The target is a DUF5678 domain-containing protein from Candidatus Curtissbacteria, possibly a single domain of it. The starting binder is a nanobody that the model cannot place on the target with confidence. All structures and changes in binding described here are computed from predicted interfaces, and none is measured.

Target sequence: MVENARQRAMESFRQFEKDCDFRNAHLDEWHQEHGHQWVAVFQEELVATAGSKQKLYEELEVKGISKKEAVRAKLGVPRTIPH

Starting nanobody: QVQLQESGGGLVQAGGSLRLSCAASGINVSSSYWAWYRQTPGKQRERIAIISSGGITDYVDSVKGRFTISRDDAKNTMYLQMNSLIPEDTAVYYCNLAPISDDDNGEFWGRGTQVTVSS

Predicted structure:
């Protein structure tokens, strides 16, 4: 049971890392296309854009995606990410 | 506003030990992943240790058995105990907080702390 829980936790974190990398690689493109909207990434795919955080969460819920499992960002906000 | 501050870096002889701390403010850390990364000049940043909200840890092979990550959620602080240090451990060490709460969905980074291991 402990090893299975560890395996699931590490797999979830690896997907989170991949989703963060996907988001970070596309932020400039999305900012040009969508302005200052909110975006959500799930399983290395842009799955939602919305004008507010609340609307983004509503779209994720409709799609059956937990907001806790999606990597989210507001476009056009400076980010500090060590290269 | 979320702020992360690393401390405990410095110069140490090979075979020695250091304990790094990362204190978080402006966020509830109890449902977050914490990680330590390190970076040497001219190389990509490497994640060396991670701890889940439930206390599950993982390490890259190069530090297993020598480094121990831990967390104290009551103090909003994560630690990295570094033992048996070798010159190859010389790097800037960064803490990383990846929240899974509704309050902020970004990933957060400290400014980094230099660790230098002399032979």
């Amino acid at each position: 049971m402990v090893e299975n829980a560890r395996q699931r936790a590490m797999e979830s974190f690896r997907q989170f890392e991949k989703d963060c990398d996907f988001r970070n690689a596309h932020l400039d493109e999305w900012h040009q296309e969508h302005g200052h909207q909110w975006v959500a990434v799930f399983q290395e795919e842009l799955v939602a854009t919305a004008g507010s955080k609340q609307k983004l969460y509503e779209e994720l819920e409709v799609k059956g995606i937990s907001k806790k499992e999606a990597v989210r960002a507001k476009l056009g906000v400076p980010r500090t990410i060590p290269h | 506003q979320v702020q992360l501050q690393e401390s405990g870096g410095g110069l140490v002889q090979a075979g020695g030990s250091l304990r790094l701390s990362c204190a978080a403010s402006g966020i509830n850390v109890s449902s977050s992943y914490w990680a330590w990364y390190r970076q040497t000049p001219g190389k990509q940043r490497e994640r060396i240790a991670i701890i889940s909200s439930g206390g599950i840890t993982d390490y890259v092979d190069s530090v297993k058995g020598r480094f121990t990550i831990s967390r104290d959620d009551a103090k909003n602080t994560m630690y990295l105990q570094m033992n048996s240090l070798i010159p190859e451990d010389t790097a800037v060490y960064y803490c990383n907080l990846a929240p899974i709460s509704d309050d902020d969905n970004g990933e957060f980074w400290g400014r980094g702390t230099q660790v230098t291991v002399s032979s």

Nanobody residues are numbered sequentially along the chain, without an antibody numbering scheme. Each swap is made in the binder, and each trial is compared with the running best.

## Trial 1: D102E

D102 lies in CDR3 and has no assignable contacts, since the starting pose is uncertain. Lengthening it to glutamate is predicted to stabilize the complex, and the swap is carried forward. The backbone of E102 hydrogen-bonds to target R72, which does not explain why the longer side chain helps.

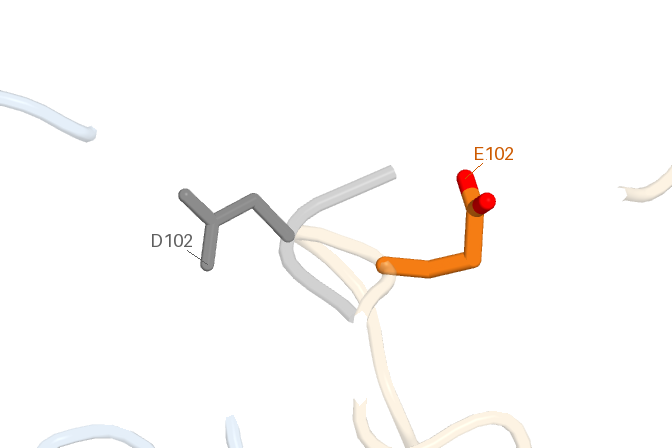
D102E with the old binder laid onto the new pose, the old side chain gray and the new one orange; target residues, blue in close-ups, are too distant to appear. Dashes in these pictures mark polar contacts in a single prediction; the text goes by what most predictions agree on, which may be fewer bonds.

## Trial 2: A98L

A98 in CDR3 rests against target F16. With leucine here, predicted stability is essentially unchanged, so alanine stays. L98 reaches target F13 as well as F16, but the wider hydrophobic contact brings no evident gain.

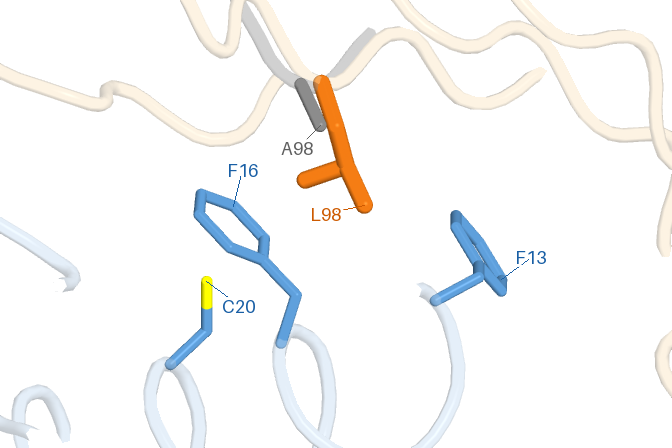
A98L with target F13, F16 and C20.

## Trial 3: T57E

T57 in CDR2 only grazes target R6. The swap is predicted to leave stability about the same and is not kept. E57 hydrogen-bonds to R6 through its backbone, and its new charge forms no salt bridge.

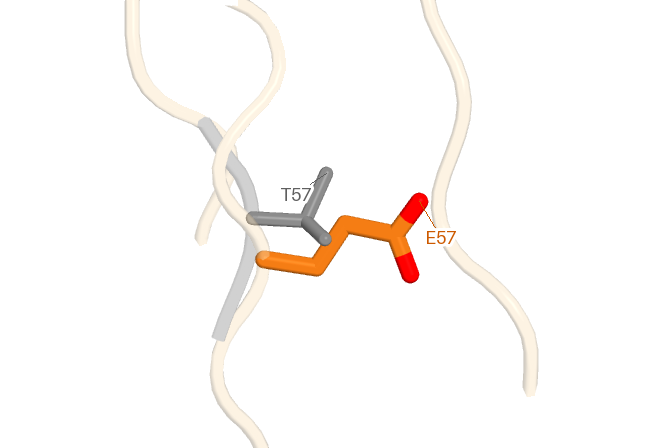
T57E, with no target residue near enough to be drawn.

## Trial 4: G106D

G106 in CDR3 lightly brushes target C20, R23 and R72. Aspartate is predicted to stabilize the complex greatly, and this design becomes the running best. D106 forms salt bridges with target R23 and R79, so the likely gain is an acid placed between arginines. Elsewhere, binder E102 gains a salt bridge with target K67 and contact with K68, and binder Q39 bonds to the backbone of target H83. Binder I100 and D103 give up some contacts.

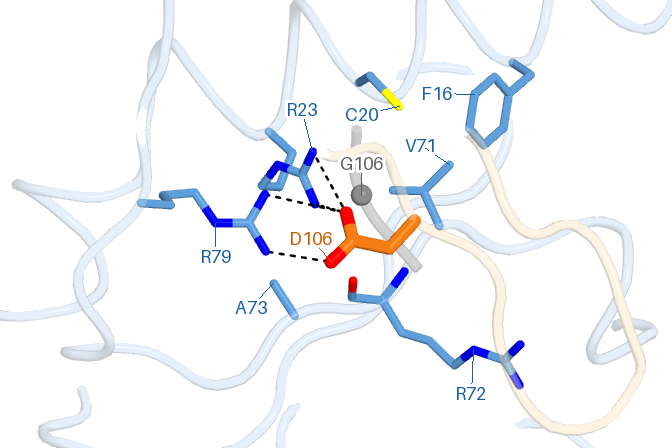
G106D amid target residues including R23, R72 and R79.

## Trial 5: P99V and D104F

In CDR3, P99 has no steady target contact, while the backbone of D104 hydrogen-bonds to target R72. Together the swaps are predicted to stabilize the complex by a large margin, and both are carried forward. V99 merely skims target F16, and F104 skims R72. These faint contacts do not explain the gain. A change in loop shape is possible, and neither swap can be credited alone.

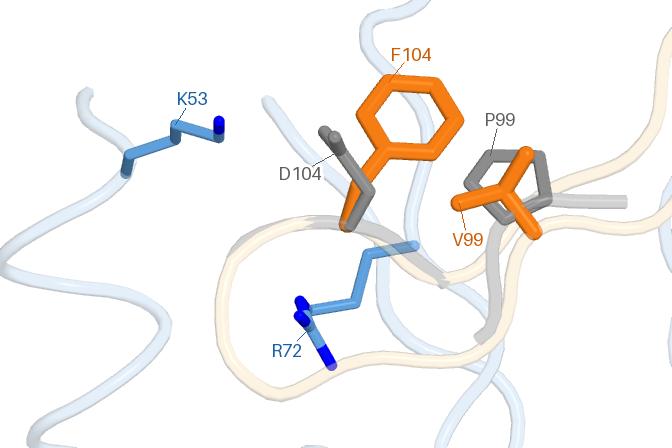
P99V and D104F with target K53 and R72.

## Trial 6: I56V and D106W

I56 in CDR2 lies against target A5 and R6, and D106 pairs with target R23 and R79. This combination is predicted to destabilize the complex severely and is dropped. The pose becomes too uncertain to assign contacts. Replacing the acid with a bulky ring is a plausible cause, though the shorter V56 may contribute.

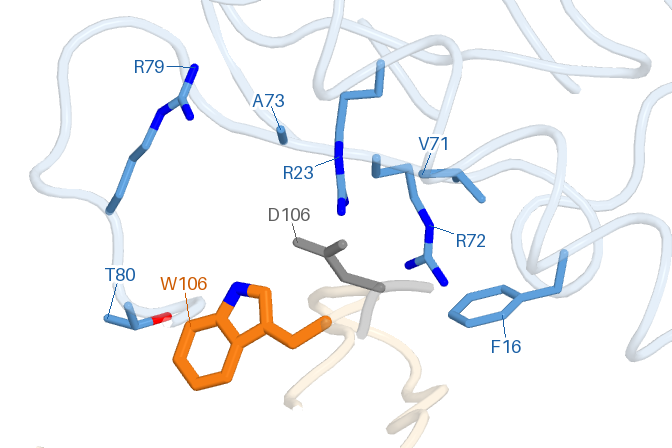
D106W with target residues including F16, R23 and R79.

## Trial 7: F104D and D106G

Both swaps restore starting residues, removing the light touch of F104 on target R72 and the salt bridges of D106. A large destabilization is predicted, and the running best stands. Again no reliable pose emerges. Binder V99 and E102 are still present, so they appear insufficient to anchor the nanobody.

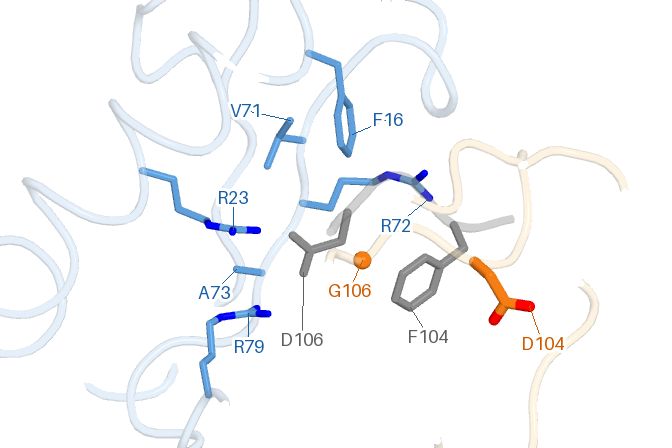
F104D and D106G with target residues including R23, R72 and R79.

## Trial 8: D58N and N96D

D58 in CDR2 contacts target M10, and N96 in CDR3 grazes target F13. The pair is predicted to destabilize the complex strongly and is discarded. The model no longer settles on a pose. Both swaps alter charge with little change in size, but their effects cannot be separated.

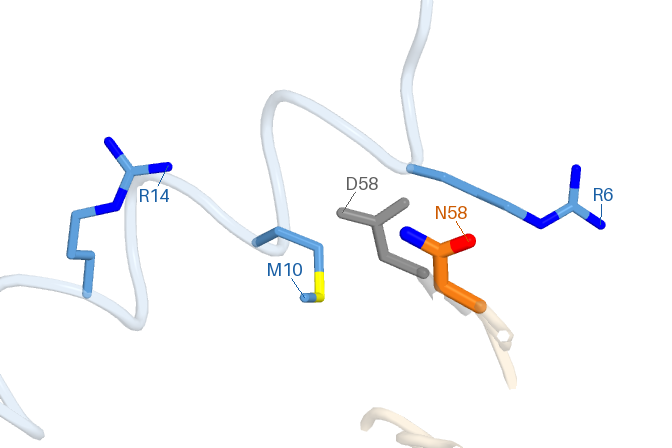
D58N with target R6, M10 and R14.

## Trial 9: I100P and E102D

I100 in CDR3 sits against target F16. E102 forms a salt bridge with target K67, touches K68 and bonds through its backbone to R72. The swaps are predicted to destabilize the complex greatly, and neither is kept. P100 has no steady contact, and D102 keeps its neighbors but loses the salt bridge. Lost hydrophobic contact, a constrained backbone and the shorter acid could each contribute.

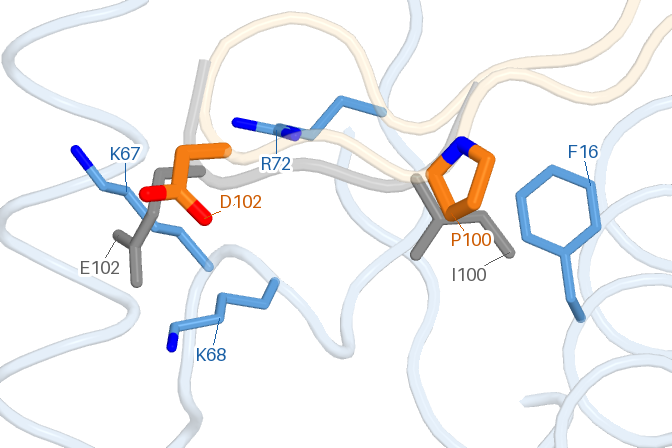
I100P and E102D with target F16, K67, K68 and R72.

## Trial 10: Y33R

Y33 in CDR1 lies against target A9 and F13 and hydrogen-bonds to the backbone of A9. Arginine is predicted to destabilize the complex sharply, so tyrosine stays. R33 retains only the F13 contact, and binder I56 loses target A5. A flexible, charged chain probably cannot replace a ring that covers the helix while placing a hydroxyl at its backbone.

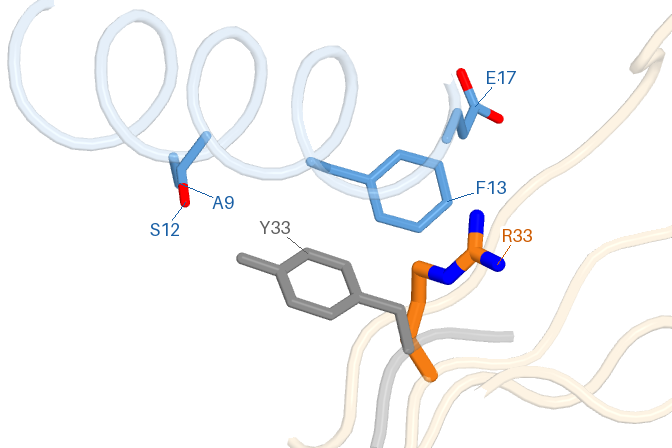
Y33R with target A9, S12, F13 and E17.

## Trial 11: N105R

N105 in CDR3 touches target F16, A70 and V71, hydrogen-bonds to the backbone of K67, K68 and A70, and pairs backbone to backbone with R72. The swap is predicted to destabilize the complex and is set aside. R105 keeps much of this network but loses the K67 bond. The salt bridge to K67 shifts from binder E102 to D103, and binder Y33 and I100 lose contacts. The compact amide seems to fit this site better.

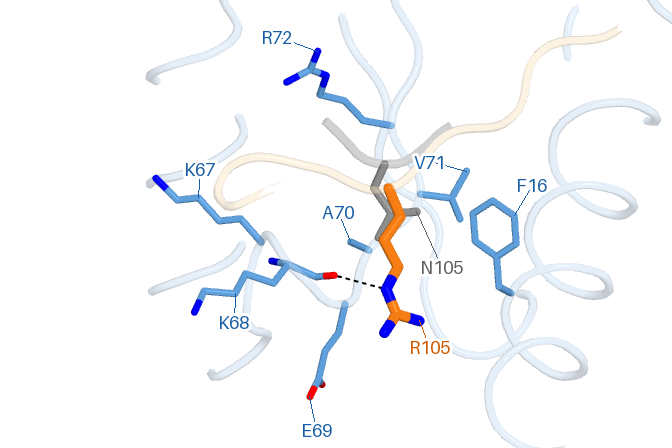
N105R with target F16 and the stretch from K67 to R72.

## Trial 12: I100L and E107D

I100 contacts target F16. E107, also in CDR3, lies against target F16 and C20, forms a salt bridge with R23 and hydrogen-bonds to N24. Destabilization is predicted for the pair, which is not adopted. L100 still meets F16. D107 keeps most contacts and adds a backbone bond to R79, but loses N24, perhaps through its shorter reach.

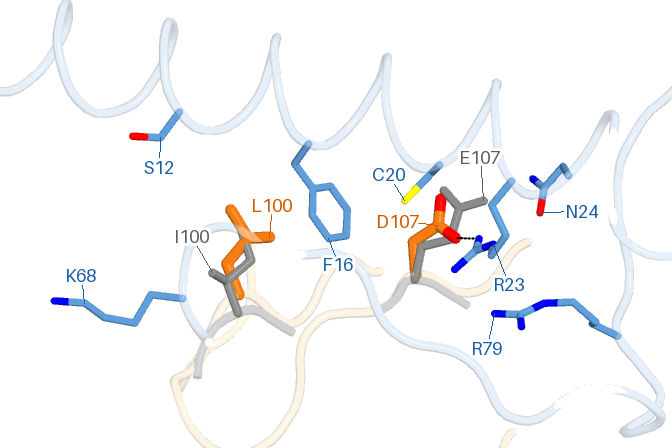
I100L and E107D with target residues including F16, C20, R23 and N24.

## Trial 13: D106T

Here the salt bridges of D106 with target R23 and R79 are tested by a lone swap. Threonine is predicted to destabilize the complex greatly, and aspartate remains. T106 only brushes target F16, R23 and R79, and binder W109 loses target T80. Since threonine is similar in size, the missing charge is the likely cause, consistent with the glycine and tryptophan variants.

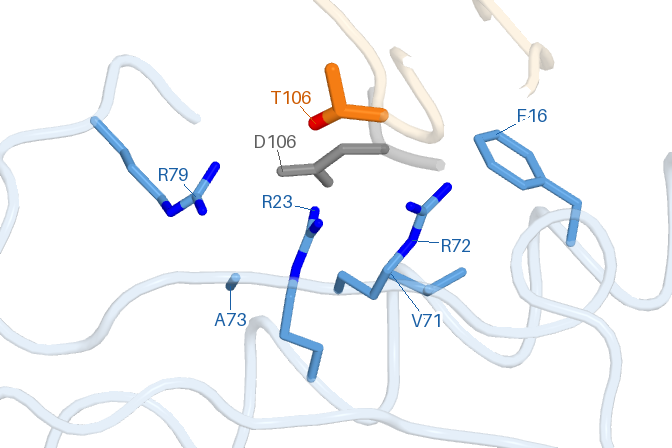
D106T with target residues including F16, R23 and R79.

## Trial 14: Y33H and S101E

Y33 engages target A9 and F13, while S101 in CDR3 lightly touches target K67, K68 and R72. The combination is predicted to be strongly destabilizing and is dropped. H33, like arginine before it, keeps F13 but loses A9. E101 forms no salt bridge with the nearby lysines, and binder E102 loses its K68 contact and R72 bond. Either swap could be responsible.

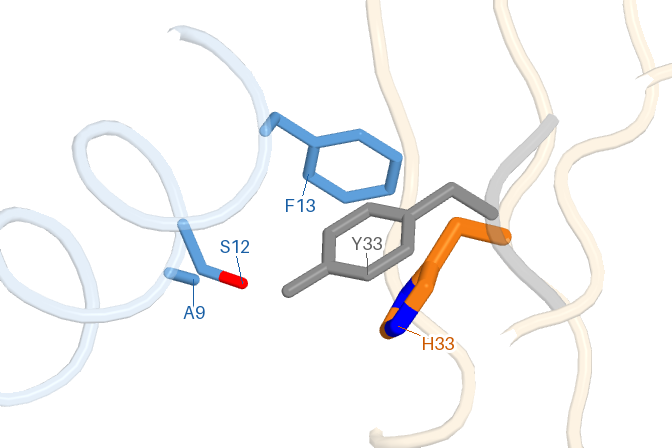
Y33H with target A9, S12 and F13.

## Trial 15: I100T

I100 presents a hydrophobic side chain to target F16. Threonine is predicted to destabilize the complex by a wide margin and is not retained. T100 has no steady contact, and binder D103 and N105 lose hydrogen bonds to target Y57 and K67, respectively. A smaller, polar residue probably cannot cover F16 or steady the loop.

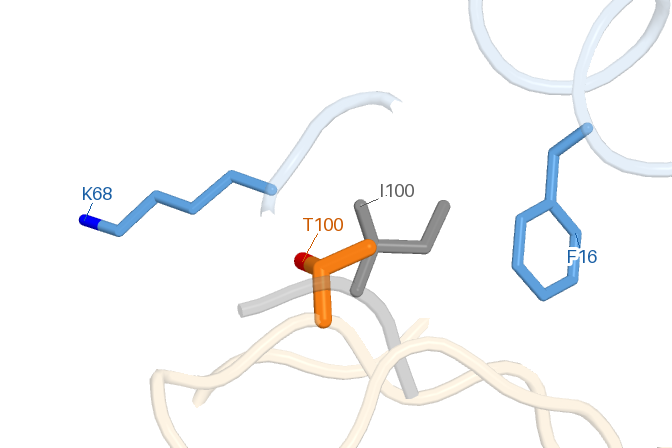
I100T with target F16 and K68.

## Trial 16: I100L

The same F16 contact is now offered to leucine alone. Predicted stability hardly changes, and isoleucine stays. L100 still lies against target F16, suggesting that hydrophobic bulk matters more than branching. This result also points to E107D as the likely source of the loss in trial 12.

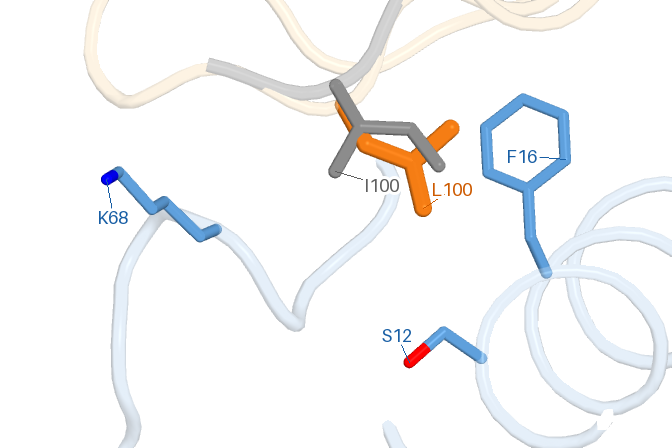
I100L with target S12, F16 and K68.

## Trial 17: S101A

S101 has only marginal contact with target K67, K68 and R72. Removing its hydroxyl is predicted to destabilize the complex, so serine is kept. A101 just brushes K68. Binder E102 loses its K68 contact and R72 bond, as it did with E101, and binder N105 loses its bond to K67. Serine may help position these neighbors.

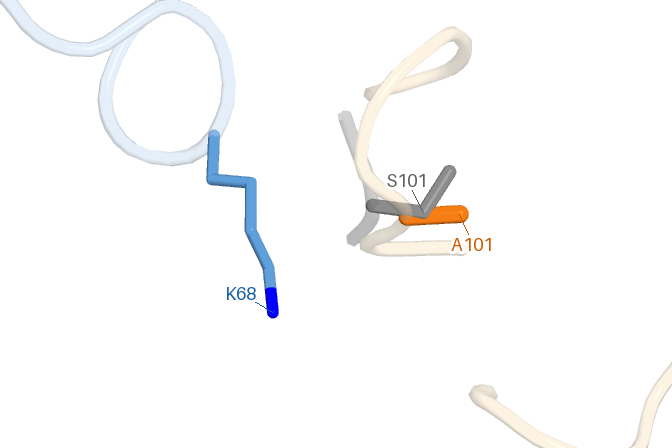
S101A with target K68.

## Trial 18: V99L

V99 sits at the fringe of target F16. Leucine is predicted to make little difference to stability and is not adopted. L99 remains just as peripheral, so its extra carbon apparently finds little to do.

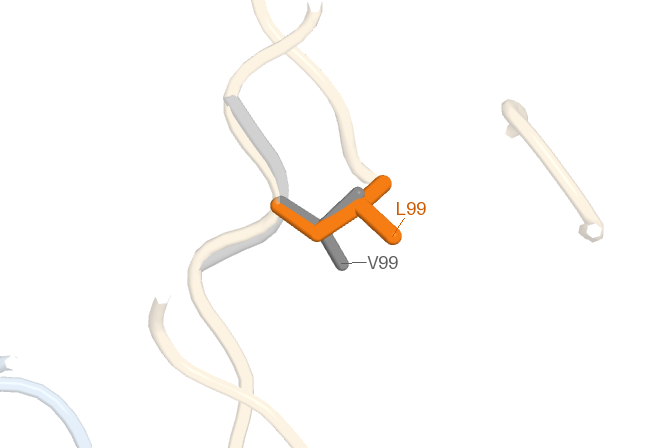
V99L, with no target residue near enough to be drawn.

## Trial 19: N96W

N96 makes only glancing contact with target F13. Tryptophan is predicted to destabilize the complex greatly and is discarded. W96 lies against target F13 and F16, but binder Y33 loses its bond to target A9, and binder D103 its bond to Y57. The large ring may displace existing contacts to make room for its own.

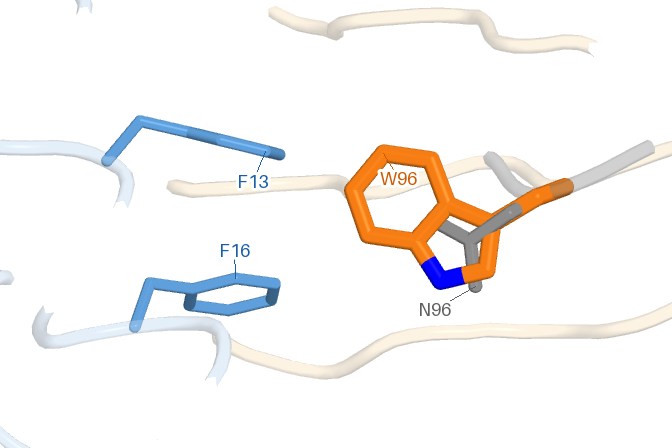
N96W with target F13 and F16.

## The final design

The best design overall comes from trial 5 and carries P99V, D102E, D104F and G106D, all in CDR3. It has a confidently modelled interface and is predicted to form a far more stable complex than the start.

Final nanobody: QVQLQESGGGLVQAGGSLRLSCAASGINVSSSYWAWYRQTPGKQRERIAIISSGGITDYVDSVKGRFTISRDDAKNTMYLQMNSLIPEDTAVYYCNLAVISEDFNDEFWGRGTQVTVSS

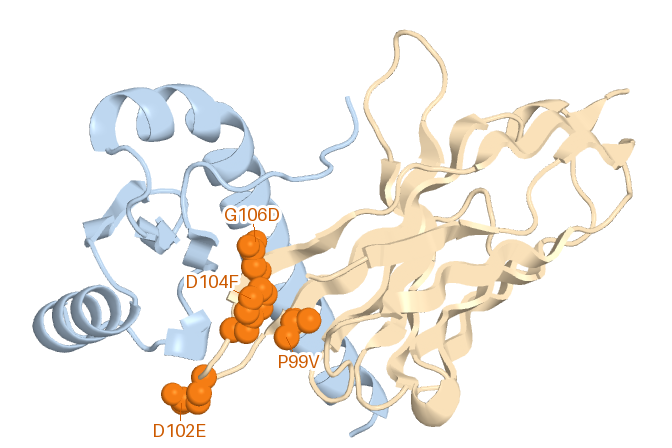
The final complex, with the target pale blue, the binder pale orange and the side chains that differ from the start as orange spheres.

## What the target wants

The predictions favor acids facing the target's basic residues. The clearest case is binder D106 between target R23 and R79. Glutamate is preferred at 102, where it reaches target K67, and probably at 107, where it reaches R23 and N24.

Along the target helix bearing A9, F13 and F16, they favor tyrosine at binder 33 and isoleucine or leucine at 100. Asparagine at 105 suits the target backbone from K67 to R72, with serine at 101 apparently supporting the loop. V99 and F104 are favored as a pair, for reasons the contacts leave open. Framework residues also take part, though no trial tests them: Y37 and R47 meet target E17, while Q39, R45, Y94 and W109 meet the target's tail from T80 to H83.

The predictions argue against removing the charge at 106, placing a small polar residue at 100, putting arginine at 33 or 105, or crowding 96 with tryptophan. Larger side chains at 57, 98 and 99 bring no predicted gain, so added contact alone is a poor guide against this target.